# A helical minibinder against 1,2-phenylacetyl-CoA epoxidase, subunit D

The starting design was a 65-residue minibinder that laid two helices across a loop-rich surface of its target, subunit D of bacterial 1,2-phenylacetyl-CoA epoxidase. All structures and effects on binding described here came from a structure prediction model, and none was measured in the laboratory.

Target sequence: MSDAPTTNERLESVWRALATVSDPEIPPLSVVDLGVIPDVFMDGRTVVVQMTPTFAGCPALDVMRKNIAEAVGLAGFDEVRVDVVYDPPWTSDRISEAGRGKLKAFGLAPPGKNCGGGRVTMESLSQAACPFCDSRDTTMESMFGPTLCRAIHYCNACRQSFEQFKPV

Starting binder sequence: NKRRRKIRRFLRKYRRLIKKGYRYRKKKGPEAFEYFLKFMVRILKNEFPGFSREELLEELKAFLA

On the binder's first helix, Phe10 and Tyr14 rested on target Met122, while Leu17, Lys20, Tyr24 and Arg25 followed the target's strand and loop from Met140 to Leu148. On the second helix, Tyr35, Phe36, Phe39, Met40, Arg42 and Ile43 covered a largely hydrophobic patch that included target Phe55, Val120, Met143 and Phe144. Further along, binder Asn46 hydrogen-bonded to the backbone of target Gly118 and Val120.

Each variant added one mutation to the baseline, the best design up to that point, and was compared with it.

## The first helix, from target Met122 to the Phe144 loop

The mutation L17I was predicted to diminish binding and was not kept. Isoleucine still lay against target Met140 and Met143, but binder Lys20 lost its hydrogen bond to the target's Glu141 backbone, and binder Tyr24 let go of target Phe144 and Gly145. Branching next to the backbone may have changed how the helix sat, with the cost falling further along it.

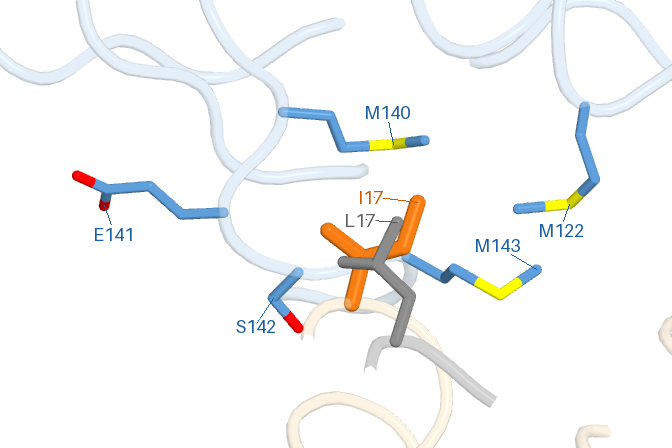
L17I beside target Met140, Glu141 and Met143, with the old side chain in gray, the new one in orange and the target's residues in blue. The close-ups each come from a single predicted structure, whose polar contacts are dashed; the discussion ignores those that don't recur across predictions.

With Y14W the design was more likely to bind, by the model, and this variant became the baseline. Tyrosine had leaned only on target Met122, whereas the larger indole also reached Glu123. Binder Lys13 gained a salt bridge to that glutamate, and binder Arg42 met target Gly117. These gains apparently outweighed binder Glu47 coming close to the like charge of target Glu123, and binder Asn46 losing its bond to target Gly118.

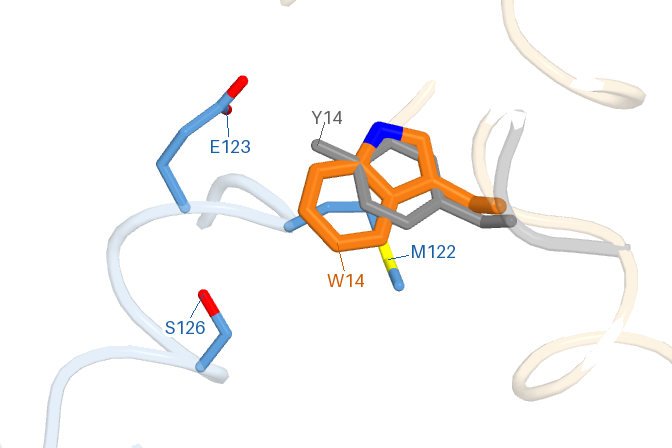
Y14W with target Met122, Glu123 and Ser126.

R25M was predicted to boost binding and was carried forward alongside Trp14. Methionine kept arginine's partners, target Phe144 and Leu148. Binder Phe39 now reached target Phe144 as well, although binder Arg42 left target Gly117. A flexible, uncharged chain plausibly suited this greasy spot because it supplied the packing without bringing a charge along.

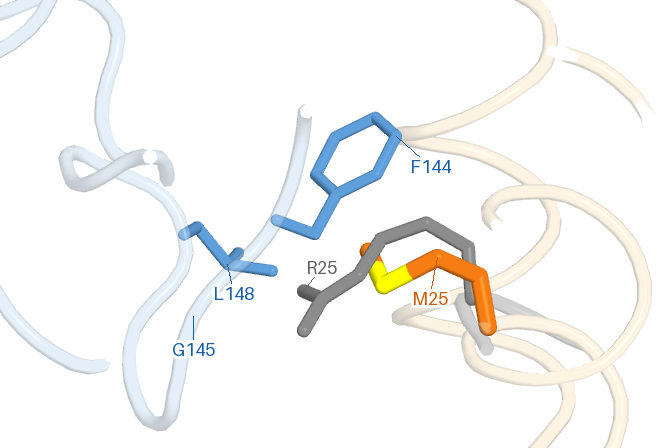
R25M next to target Phe144, Gly145 and Leu148.

The K28Y variant was less likely to bind, by the model, so lysine stayed. Binder Lys28 had hydrogen-bonded to the backbone of target Pro146, a residue that tyrosine merely grazed. The contact between binder Phe39 and target Phe144 also disappeared. A stiff ring was probably less able than lysine to bring a donor up to the loop's carbonyl.

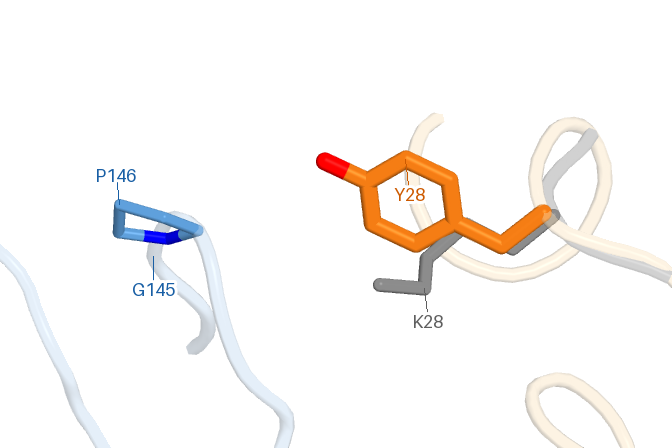
K28Y near target Gly145 and Pro146.

## Aromatic side chains across the binding face

F39N, on the second helix, was predicted to diminish binding sharply and was discarded. The phenyl ring had nestled among target Phe55, Val120, Leu125, Phe144 and Lys166, while asparagine only brushed Met143 and Phe144. Binder Arg42 also came off target Phe55, and binder Asn46 off target Arg119. A small amide presumably could not fill a hydrophobic space where several target segments met.

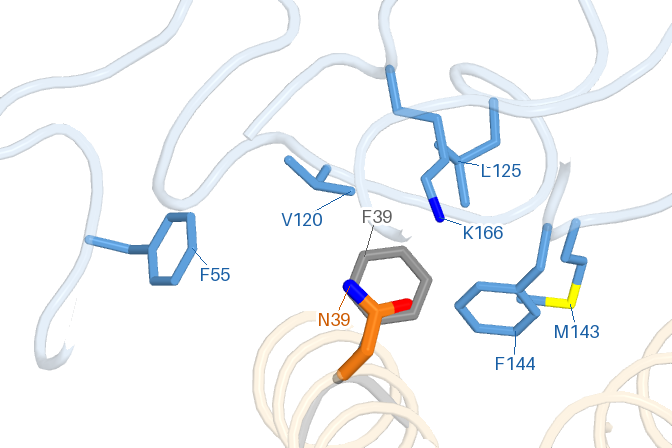
F39N among target Phe55, Val120, Leu125, Met143, Phe144 and Lys166.

Y24W left the design far less likely to bind, by the model, and the baseline stood. Tyrosine had lain against target Phe144 and Gly145 and hydrogen-bonded to the glycine's backbone. With tryptophan, the binder could not be placed reliably, so there were no trustworthy new contacts to inspect. The extra bulk or the missing hydroxyl could have been responsible.

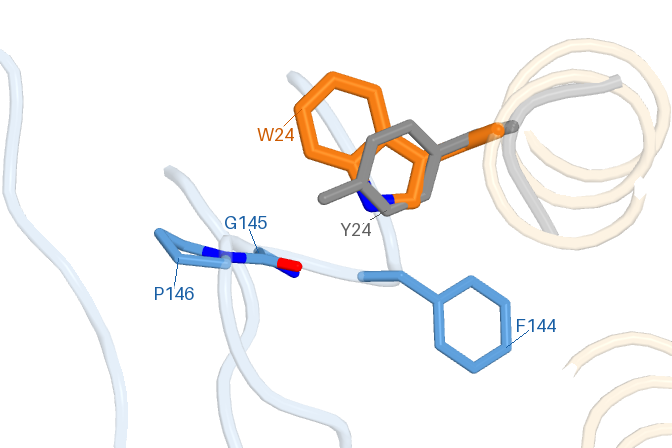
Y24W laid onto the earlier design's pose, with target Phe144, Gly145 and Pro146.

The mutation W14I was predicted to diminish binding greatly, and tryptophan was retained. Isoleucine touched target Met122 but fell short of Glu123, and the salt bridge from binder Lys13 disappeared. Binder Leu17 also lost target Met122, and new packing of binder Asn46 against target Val120 did not compensate. This suggested that the position needed breadth as well as hydrophobicity.

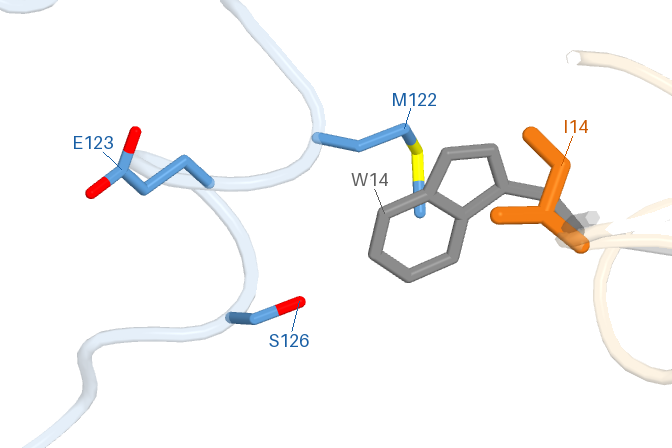
W14I beside target Met122, Glu123 and Ser126.

By the model, the F39R variant was much less likely to bind, and it was dropped. Arginine gave up the ring's packing for glancing contacts with target Val120, Pro167 and Val168. As with asparagine, binder Arg42 and Asn46 lost target Phe55 and Arg119, respectively. Since both a short polar chain and a long charged one fared badly, the site seemed to call for nonpolar bulk.

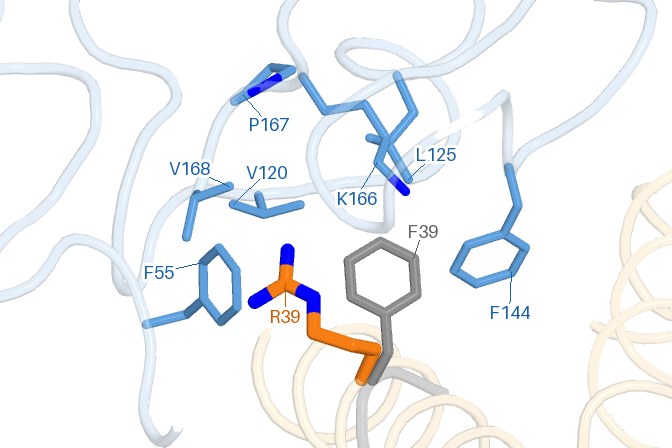
F39R with target Phe55, Val120, Leu125, Phe144, Pro167 and Val168.

## Around target Thr121 and Met122

F10L was predicted to boost binding, and it joined Trp14 and Met25 in the baseline. The local contact did not explain this, since leucine only skimmed target Met122 where phenylalanine had packed against it. Elsewhere, binder Asn46 gained a hydrogen bond to the target's Gly117 backbone and binder Glu47 settled on target Thr121, while binder Leu17 left target Met122 and Asn46 left target Arg119. The smaller side chain may have let the second helix seat better.

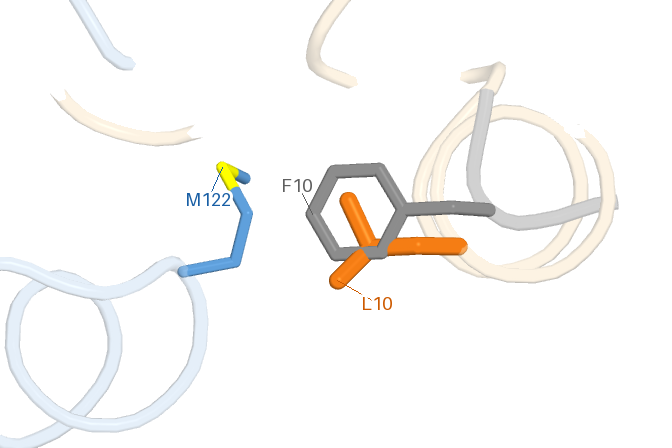
F10L beside target Met122.

E47N made the design less likely to bind, by the model, and was set aside. Glutamate had rested on target Thr121 and hydrogen-bonded to the Met122 backbone, at the start of a target helix. Asparagine made only faint contact with Thr121 and Glu123, and binder Tyr35 lost target Ala56. Carboxylates suit the exposed backbone NH groups at a helix start, and the shorter, neutral amide probably could not take over that role.

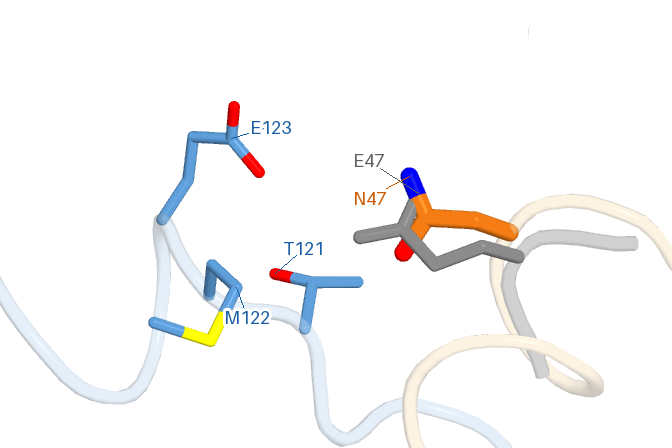
E47N near target Thr121, Met122 and Glu123.

## The patch of target Phe55, Phe144 and Leu148

M25L was predicted to leave binding about the same, so methionine remained. Leucine packed against the same target residues, Phe144 and Leu148. The two side chains are similar in size and hydrophobicity, and the site appeared to accept either.

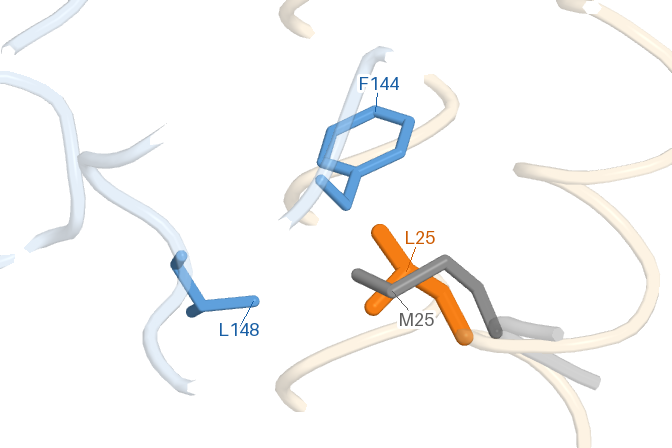
M25L against target Phe144 and Leu148.

The Y35F variant was about as likely to bind as the baseline, by the model, and was not adopted. Phenylalanine preserved the packing against target Phe55, Ala56, Phe144 and Leu148 but lacked tyrosine's hydrogen bond to the Leu148 backbone. The ring therefore seemed to do most of the work, perhaps because the hydroxyl's bond only repaid the cost of leaving water.

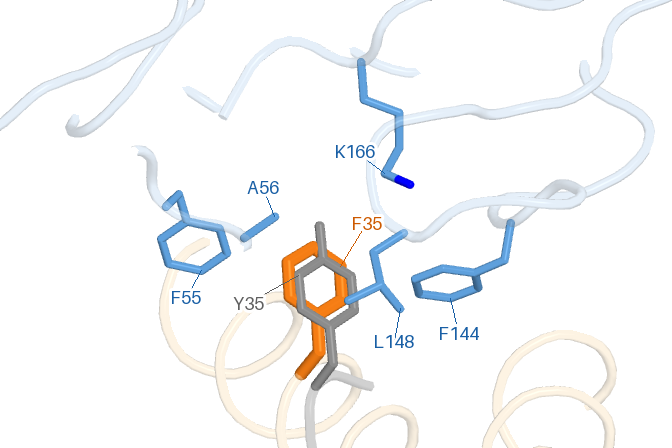
Y35F among target Phe55, Ala56, Phe144 and Leu148.

For K38L, predicted binding was essentially unchanged, and the baseline kept its lysine. That side chain had only grazed target Phe55, and leucine found no consistent partner at all. Added hydrophobicity presumably offered little where it did not reach the target.

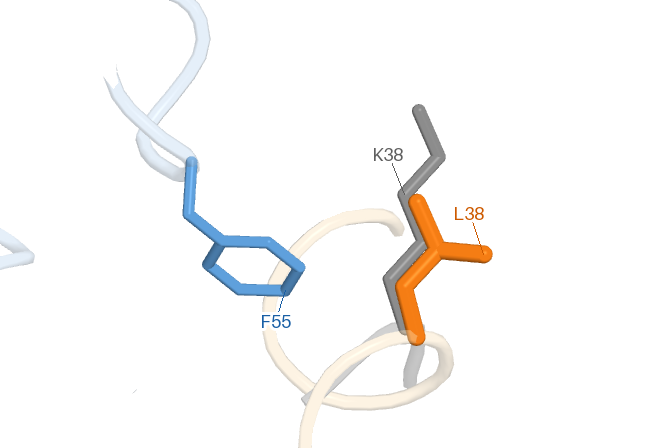
K38L near target Phe55.

## The flanks of the hydrophobic patch

E47V was predicted to diminish binding severely and was rejected. The glutamate's contacts with target Thr121 and Met122 were gone, and the binder took up a different pose, with valine against target Met143. Together with E47N, this suggested that the glutamate's backbone hydrogen bond helped to position the binder, although the rearrangement made it hard to blame any one contact.

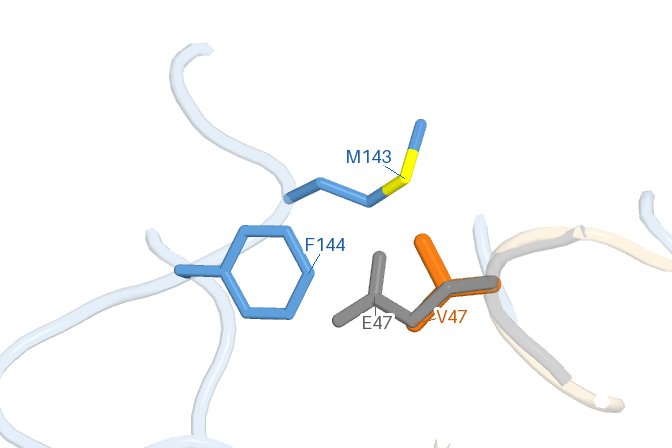
E47V with the old binder laid onto the new pose, showing target Met143 and Phe144.

With M25F the design was far less likely to bind, by the model, and methionine stayed. Phenylalanine still met target Phe144 and Leu148, but binder Tyr35 lost its contact with Phe144. The rigid ring may have crowded a space that held methionine or leucine comfortably, though the contacts only partly explained so large a drop.

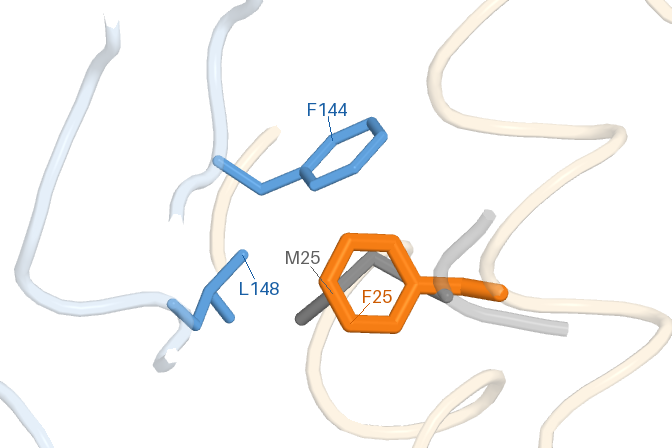
M25F beside target Phe144 and Leu148.

R42M was predicted to boost binding and was taken into the baseline. Arginine had been touching only target Phe55, whereas methionine also engaged Val120 and Val168. Binder Lys38 gained a hydrogen bond to the target's Phe55 backbone too. As at binder position 25, an uncharged chain seemed a better match than arginine for hydrophobic neighbors.

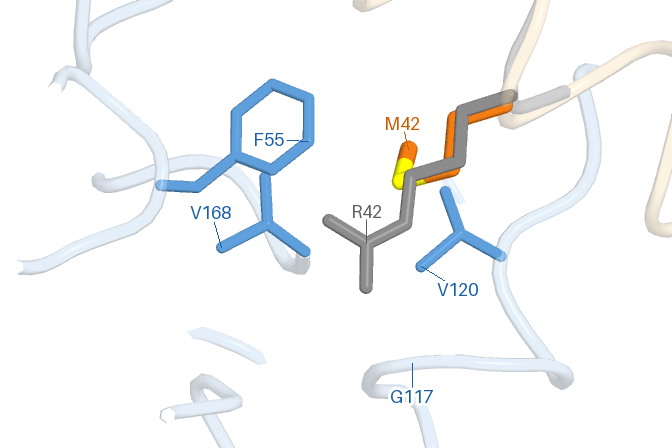
R42M with target Phe55, Gly117, Val120 and Val168.

## The target's Met122 helix and the loop before it

The W14L variant was much less likely to bind, by the model, and was not kept. In this baseline the indole spanned target Met122, Glu123 and Ser126, of which leucine reached only Met122. Binder Phe39 lost target Met143, and new contacts from binder Ile18 to that methionine and from binder Ile43 and Asn46 to target Val120 did not make up the difference. Tyrosine, isoleucine and leucine had all been confined to Met122, which pointed to reach along the target helix as tryptophan's advantage.

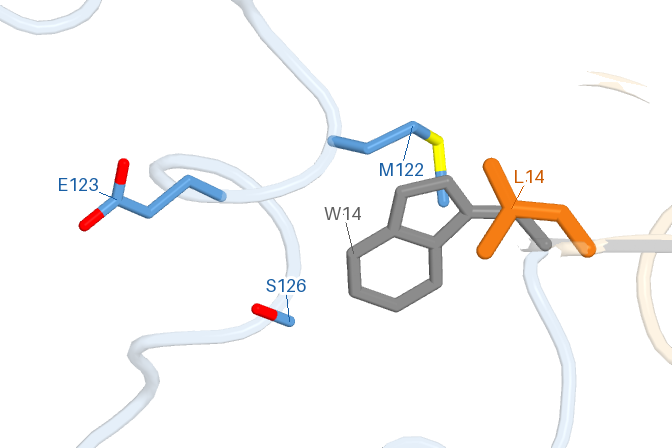
W14L alongside target Met122, Glu123 and Ser126.

N46L was predicted to diminish binding steeply, so asparagine was retained. It had hydrogen-bonded to the backbone of target Gly117 and Val120 while resting on Gly118. Leucine packed against Gly118 and Val120 but made neither bond. A glycine-rich loop offers mostly backbone, and covering those polar groups without pairing them was the likely cost.

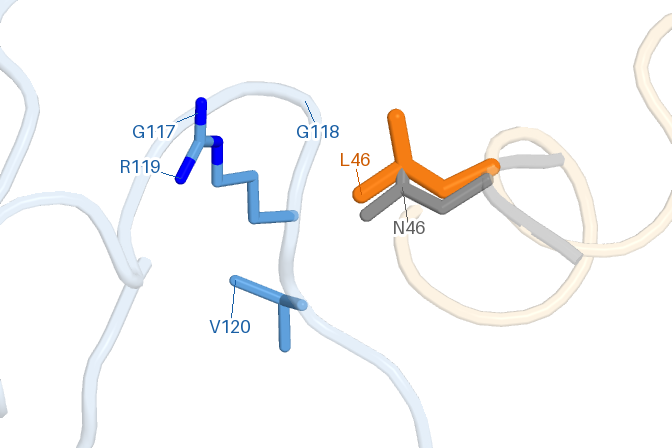
N46L beside target Gly117, Gly118, Arg119 and Val120.

## The whole interface

The best design overall carried F10L, Y14W, R25M and R42M. By the model, it was far more likely to bind than the starting design, and its interface was predicted with confidence.

Final binder sequence: NKRRRKIRRLLRKWRRLIKKGYRYMKKKGPEAFEYFLKFMVMILKNEFPGFSREELLEELKAFLA

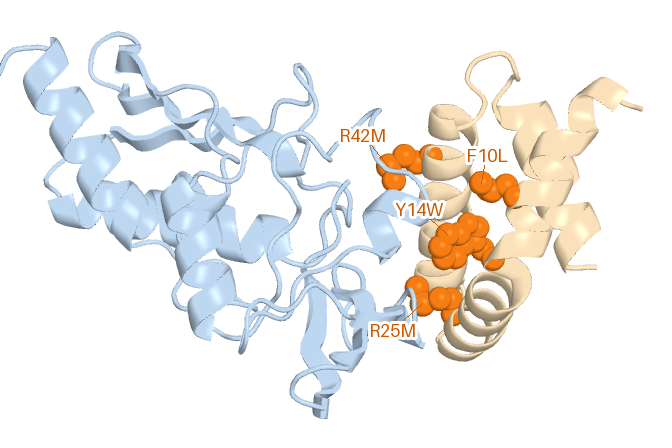
The final complex, with the target in pale blue, the binder in pale orange and the side chains that differ from the start as orange spheres.

Against this target, the predictions favored a hydrophobic center bordered by hydrogen bonds to the target's backbone. In the center, they favored binder Phe39 among target Phe55, Leu125, Met143 and Phe144, with tyrosine or phenylalanine at binder position 35, methionine or leucine at 25, and methionine at 42. At the target's Met122 helix, they preferred a broad tryptophan at binder position 14 and leucine over phenylalanine at 10.

Around the rim, they favored keeping binder Tyr24 and Lys28 for the backbone of target Gly145 and Pro146, binder Asn46 for the glycine-rich loop, and binder Glu47 for the backbone of target Met122. Leucine at binder position 38 offered no advantage when it was tried.

The binder changes to avoid, by these predictions, were polar or charged residues at 39, smaller aliphatic ones at 14, isoleucine at 17, added aromatic bulk at 24, 25 or 28, a shorter amide at 47, and trading the hydrogen bonds at 46 or 47 for hydrophobic side chains.